Scientist: The target is a pyridoxamine 5'-phosphate oxidase putative domain-containing protein from Gammaproteobacteria.

Target sequence: MSEMLSIDRLRAESARFGTSPYLLTQGNDGRPHAVAVSIEWQGDRILTRTGTRSVANADARPLLSLLWPPIEAGGYSLIVDGDGCVIGSGADARISVTPTRGVLHRPDTSAASAARGCGSDCIPLLS

Starting minibinder: SRPRPVVLYDRHLKWFALFEFDGERYNFVAERGSLATPIDTTEQVEALVASGEYGLNDANDDDDN

The two are predicted to dock like this:
């Protein structure tokens, strides 16, 4: 059994990438909306505060993502998908994200990738 | 002080890319799905929007402004 897929692995990678990702939610028209956020881990969940539209989006459409830029140019992005749950109300509202998938991802421009008709290089962390 | 996030997405919402926009350039953050050629210049972003097959959603229309 490989050790590579776990919440503990995802948490470790999240710590490497830092606490300042972007939160991606879906609006009523299905379009993605991204905002800069700060996150913290509490247990197996990720907590963040954000504005009214992102909270409303997460409440109506709880499937959301957290996206971190590469640490260095050409490196992997960290992508976390999860189920959001709005906790609290008004100015104290937070989104609690239960991760369901985590991956290190980058576009793959190699000739081999182009010949395969795919443009990505992925390392799963949680699935 | 953080650059503004901007999302480029296809019409069927099967792919998107997130960029940081600093007023002049789009700097890649992450993508979901894949394209055969990475998108990393302002000209590429603008061309895809002009094609009518992609939309661009600016975070300035979000609740953090």
């Amino acid at each position: 059994m490989s050790e590579m897929l776990s919440i503990d692995r995802l948490r470790a990678e999240s710590a490497r990438f830092g606490t300042s990702p972007y939160l991606l939610t879906q609006g009523n028209d299905g379009r993605p909306h991204a905002v800069a956020v700060s996150i913290e881990w509490q247990g197996d969940r990720i907590l963040t505060r954000t504005g009214t539209r992102s909270v409303a989006n997460a409440d109506a459409r709880p499937l959301l993502s957290l996206l971190w830029p590469p640490i260095e140019a050409g490196g992997y992005s960290l992508i976390v998908d999860g189920d959001g749950c709005v906790i609290g109300s008004g100015a104290d509202a937070r989104i609690s994200v239960t991760p369901t998938r985590g991956v290190l991802h980058r576009p793959d421009t190699s000739a081999a990738s182009a010949a395969r008709g795919c443009g990505s290089d992925c390392i799963p962390l949680l699935s | 002080s953080r650059p503004r996030p901007v999302v480029l997405y296809d019409r069927h919402l099967k792919w998107f890319a997130l960029f940081e926009f600093d007023g002049e350039r789009y700097n890649f953050v992450a993508e979901r799905g894949s394209l055969a050629t990475p998108i990393d210049t302002t000209e590429q972003v603008e061309a895809l929007v002009a094609s009518g097959e992609y939309g661009l959603n600016d975070a300035n229309d979000d609740d953090d402004n």

All structures and outcomes here are computed predictions, with no binding measured.

The first variant is L18Y/A30I. Binder L18, on strand 2, rests against target Y22 and L67, and binder A30, on strand 3, against target L67 and I79. This pair is predicted to impair recognition. True?

Colleague: True, severely, so the starting design remains the running best. The binder cannot be placed with confidence. Larger side chains may crowd this hydrophobic patch, though either mutation could be responsible.

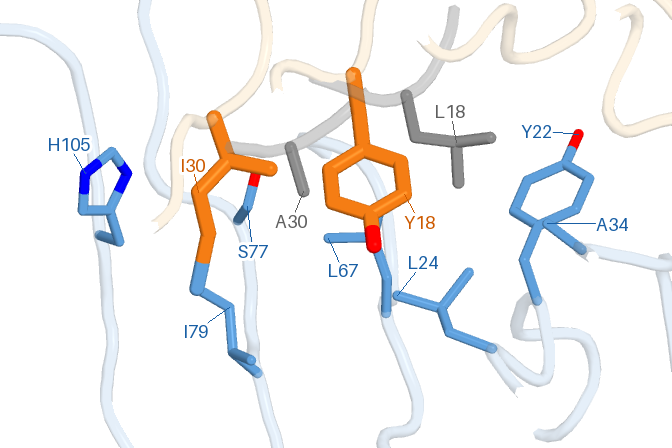
L18Y/A30I near target Y22, L67 and I79, with old side chains gray, new ones orange and target residues blue. Throughout, dashed lines are the polar contacts of just the one model drawn; some don't hold up in repeat predictions, and the text doesn't count them.

Scientist: Binder loop residue D64 touches target V35 and hydrogen-bonds to the target's G51 backbone. Is predicted binding gained or reduced with D64A?

Colleague: Neither; it's about unchanged, and the mutation is left out. Alanine makes no stable contact, but binder D63 picks up target H33, V35 and S54, which may compensate.

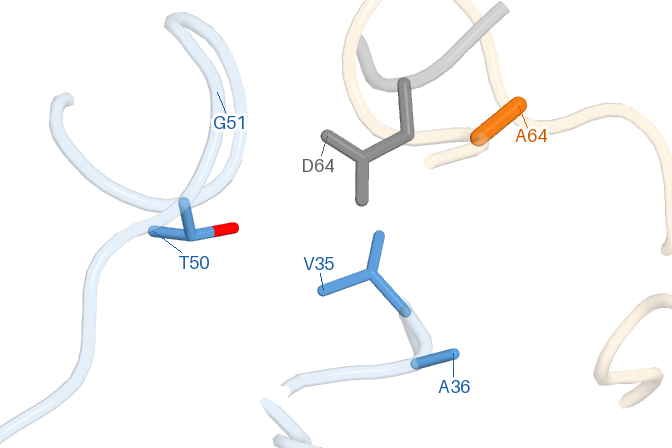
D64A near target V35 and G51.

Scientist: In the binder's loops, L13 touches target G30, and P38 touches target P107 and T109. Label L13Y/P38H as a predicted gain, loss or neutral.

Colleague: Gain, making it the running best. The tyrosine spreads across target D29, G30, R31 and P32, while the histidine keeps proline's partners. The broad aromatic ring may help, but neither mutation is tested alone.

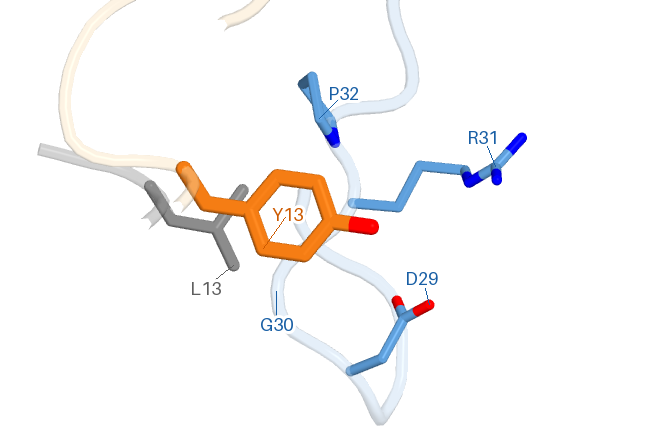
L13Y near target D29, G30, R31 and P32.

Scientist: Binder E31, on strand 3, lies against target H105 and P107. How does E31K change predicted binding?

Colleague: It erodes binding and is dropped. Lysine only grazes target I79, H105 and S120, and binder V29 and A30 lose their packing against target Y22 and L67, respectively. The strand seems to sit less snugly in this design.

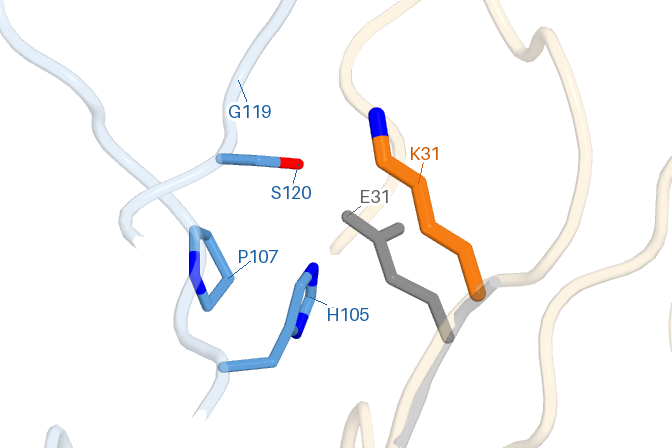
E31K near target H105, P107 and S120.

Scientist: Binder E20, on strand 2, touches and hydrogen-bonds to target Y22. Up, down or flat: predicted binding after E20R?

Colleague: Down, so glutamate stays. Arginine keeps those contacts, but binder R2 loses its hydrogen bonds to the target backbone at P21 and V37. Perhaps the added positive charge displaces that arginine.

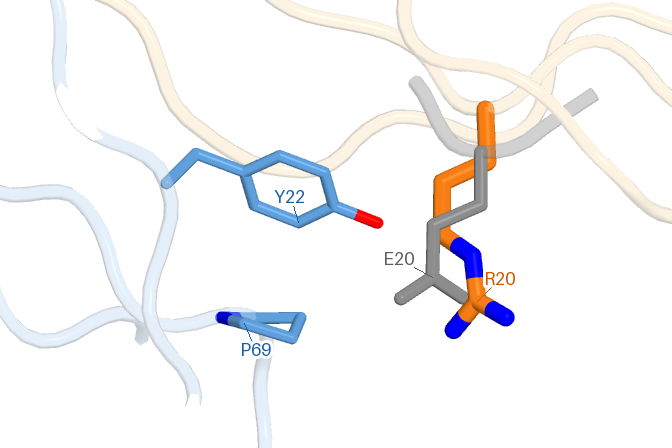
E20R near target Y22 and P69.

Scientist: Binder loop residue R2 hydrogen-bonds to the target backbone at S20, P21 and V37, while binder A30 meets target L67 and I79. Does R2I/A30I make a better or worse binder?

Colleague: A far worse one in the prediction, so it is discarded. Binder I2, whose side chain cannot hydrogen-bond, has no lasting contact, and binder I30 meets target L67 and S77. Lost anchoring, crowding or both could explain it.

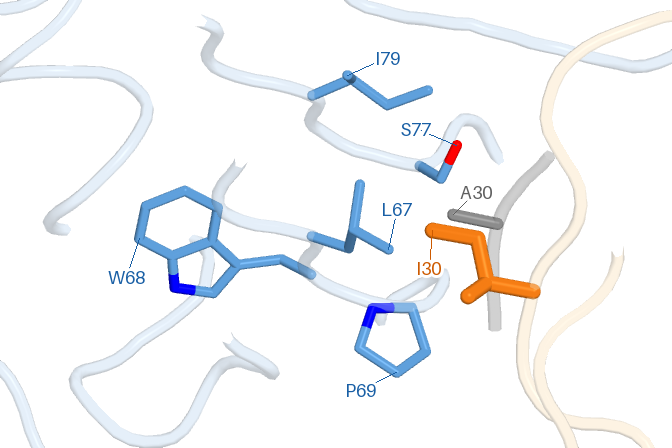
A30I near target L67, S77 and I79.

Scientist: On binder strand 3, F28 touches target P107, and E31 touches target H105 and P107. F28L/E31S is expected to impair recognition. True?

Colleague: True, and neither mutation is kept. Leucine still reaches target P107, but serine only brushes target H105 and P107, and binder H38 loses target P107. The smaller side chains probably cover this patch less well.

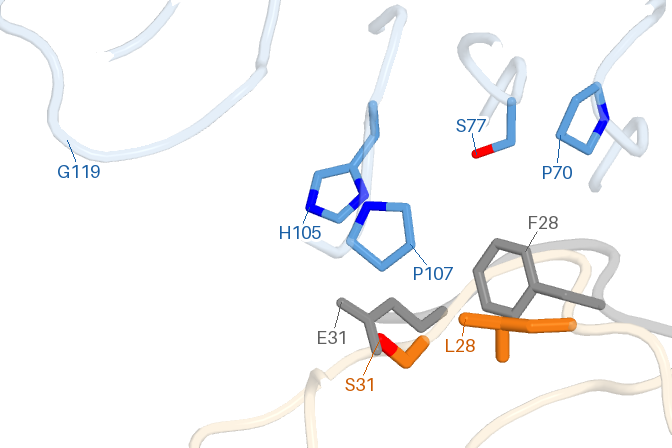
F28L/E31S near target P70, H105 and P107.

Scientist: Binder F16, on strand 2, sits against target L24 and L67. Is modelled binding gained or reduced with F16V?

Colleague: Gained, and this becomes the running best. Valine itself makes no persistent contact, but binder W15 now reaches target L24, and binder V7 and Y9 settle against target A34 and R31. Removing the bulky ring may let other residues fit better.

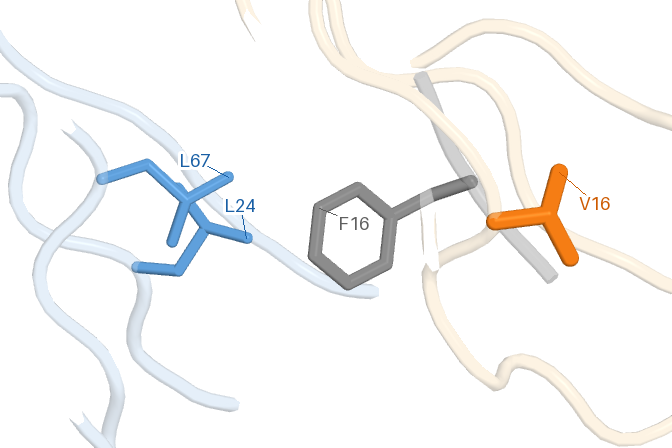
F16V near target L24 and L67.

Scientist: Binder loop residue D62 skims target V35, R53 and S54. Is D62T a gain, a loss or neutral for predicted binding?

Colleague: Neutral, and it is not adopted. Threonine only skims target H33 and R53, so the position looks peripheral. Binder D63 adds contacts with target V35, T50 and G51, without evident benefit.

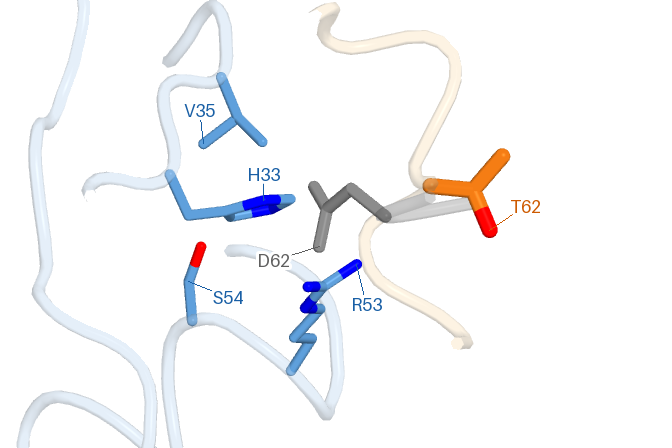
D62T near target H33, V35, R53 and S54.

Scientist: Binder E31 now lies against target H105 and P107, with a backbone hydrogen bond to that histidine, and binder H38 touches target P107. What does E31K/H38P do to predicted binding?

Colleague: It boosts binding, and both mutations enter the running best. Lysine preserves glutamate's contacts, while the restored proline has no steady partner. Binder W15 gains a hydrogen bond to target S65, and binder R32 a salt bridge to target D81. Since E31K alone was unfavorable earlier, its effect apparently depends on context, perhaps the proline, F16V or both.

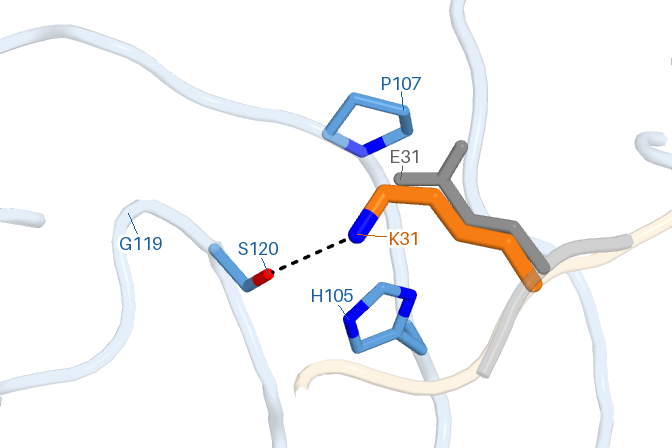
E31K near target H105, P107 and S120.

Scientist: Binder Y13 now rests on target G30 and R31. Is expected binding up, down or flat after Y13K?

Colleague: Flat, so tyrosine stays. Lysine covers the same residues and hydrogen-bonds to the target's D29 backbone. Its long side chain seems able to stand in for the ring.

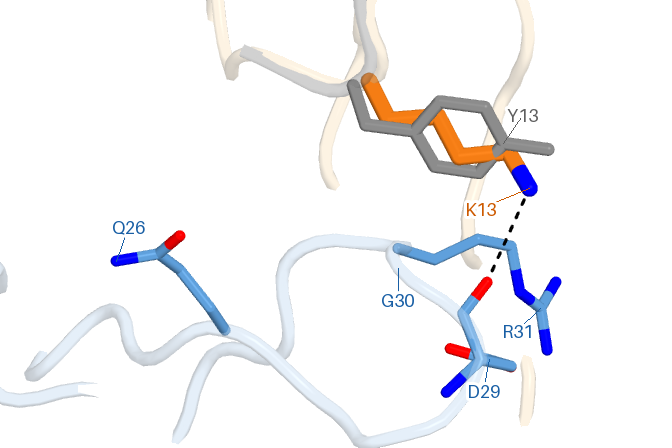
Y13K near target D29, G30 and R31.

Scientist: Binder V29, on strand 3, nestles against target Y22 and P69 and makes a backbone hydrogen bond to target S77. Binder loop residue G33 grazes target H105, C118 and S120. Is V29E/G33E predicted to be a better or worse binder?

Colleague: Far worse, and it is set aside. Binder E29 only brushes target P70, and binder E33 target H105, while binder F28 and A30 also lose packing. Charge in place of valine plausibly unseats the strand, though G33E may contribute.

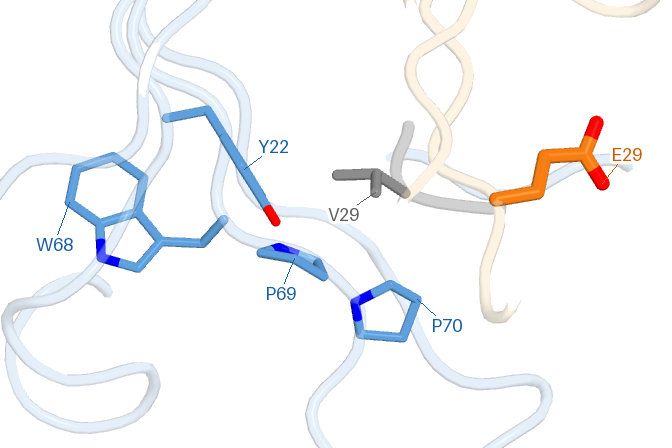
V29E near target Y22, P69 and P70.

Scientist: Binder loop residue W15 spans target L24, P32, S65, L67 and I79, hydrogen-bonding to the serine. W15L would impair modelled recognition. True?

Colleague: True, greatly, so tryptophan stays. Leucine retains only target L24, and binder F28, V29 and K31 lose some packing too. Being hydrophobic is apparently not enough: leucine lacks both the breadth of the indole ring and its hydrogen-bond donor.

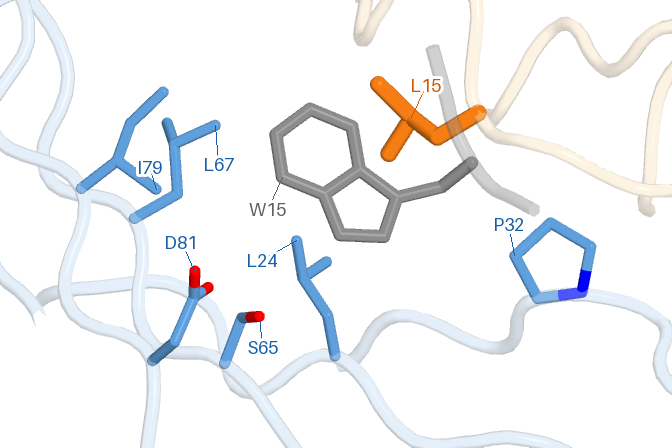
W15L near target L24, P32, S65, L67 and I79.

Scientist: Binder E20 hydrogen-bonds to target Y22, and binder F28 now touches target P70 and P107. Is computed binding gained or reduced with E20G/F28Y?

Colleague: Neither; it's comparable, and the running best stands. Glycine gives up target Y22, while the new tyrosine keeps both prolines. Binder R2 regains hydrogen bonds to the target backbone at P21 and V37, but binder W15 loses target S65, and binder R32 its salt bridge. These shifts may cancel.

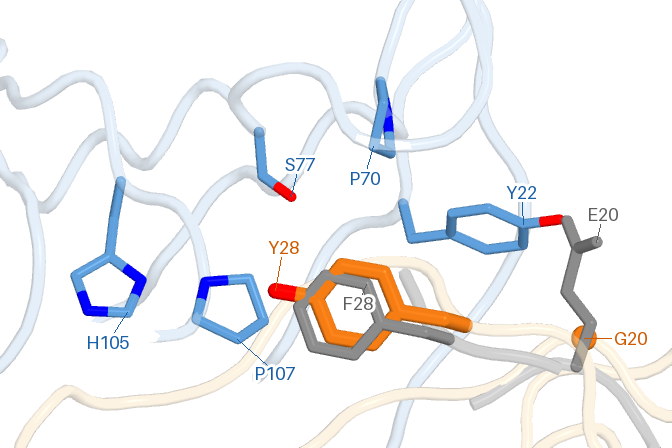
E20G/F28Y near target Y22, P70 and P107.

Scientist: Binder Y13 contacts target G30 and R31, and binder L18 contacts target Y22 and L67. Label Y13F/L18I as gain, loss or neutral.

Colleague: A large predicted loss, so it is not kept. Phenylalanine holds only target G30, and isoleucine trades target Y22 for L24 while keeping L67. The missing hydroxyl or altered branching could matter, but these modest contact changes don't explain so large a drop.

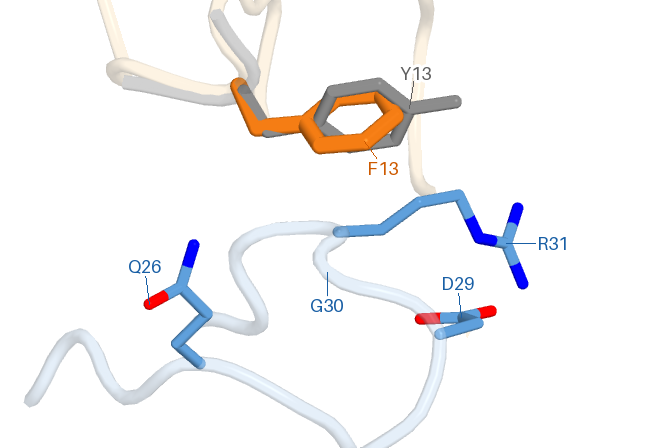
Y13F near target D29, G30 and R31.

Scientist: Binder R2 now hydrogen-bonds to the target's S20 backbone and touches target Y22 and A36. Binder V29 meets target Y22, P69 and S77. Briefly, how does R2I/V29R change predicted binding?

Colleague: It erodes binding sharply and is dropped. Binder I2 again finds no stable partner. Binder R29 hydrogen-bonds to target Y22 and touches P69, but loses the backbone bond to target S77. Either the lost anchor or a bulky charge on the strand could be responsible.

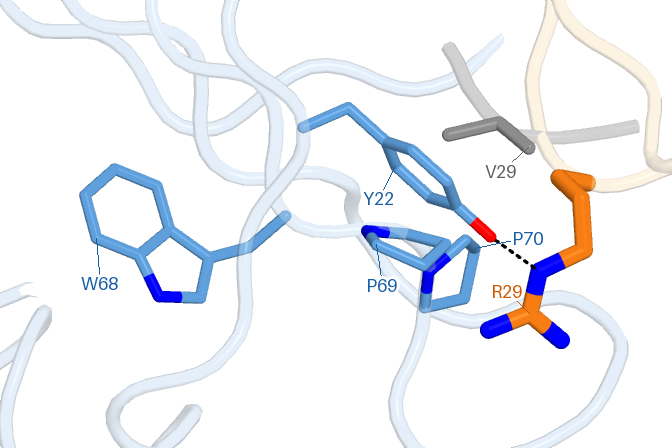
V29R near target Y22, P69 and P70.

Scientist: Which design is best overall?

Colleague: The one carrying L13Y/F16V/E31K, with position 38 back to proline. It is predicted to bind far better than the start, with a confidently modelled interface.

Final sequence: SRPRPVVLYDRHYKWVALFEFDGERYNFVAKRGSLATPIDTTEQVEALVASGEYGLNDANDDDDN

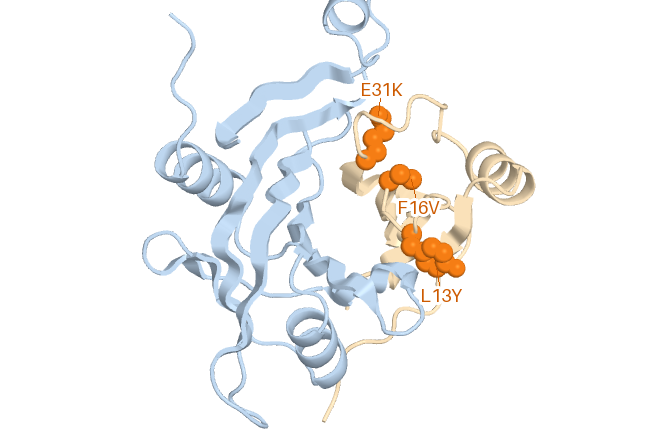
The final complex, with the target pale blue, the binder pale orange and side chains that differ from the start as orange spheres.

Scientist: What does this target want from a binder?

Colleague: The predictions favor close, mostly hydrophobic packing over the target's strands around Y22, L24, L67 and I79. The clearest case is tryptophan at binder position 15, which combines broad coverage with a hydrogen bond to target S65. Beside it, valine is favored over phenylalanine at 16.

Paired mutations suggest, less directly, keeping the binder's leucine at 18, a compact nonpolar residue at 29, a small one at 30, and arginine at 2 to reach the target backbone. An aromatic ring at binder position 28 suits target P70 and P107. Binder position 13 accepts tyrosine or lysine, lysine at 31 depends on its surroundings, and 62 and 64 tolerate the changes tried.

The predictions disfavor shrinking binder W15 to leucine or putting arginine at 20. Every variant with isoleucine at binder position 2 or 30, a replacement at 18 or a charge at 29 also fares far worse, so those are best avoided, although each comes with a second mutation.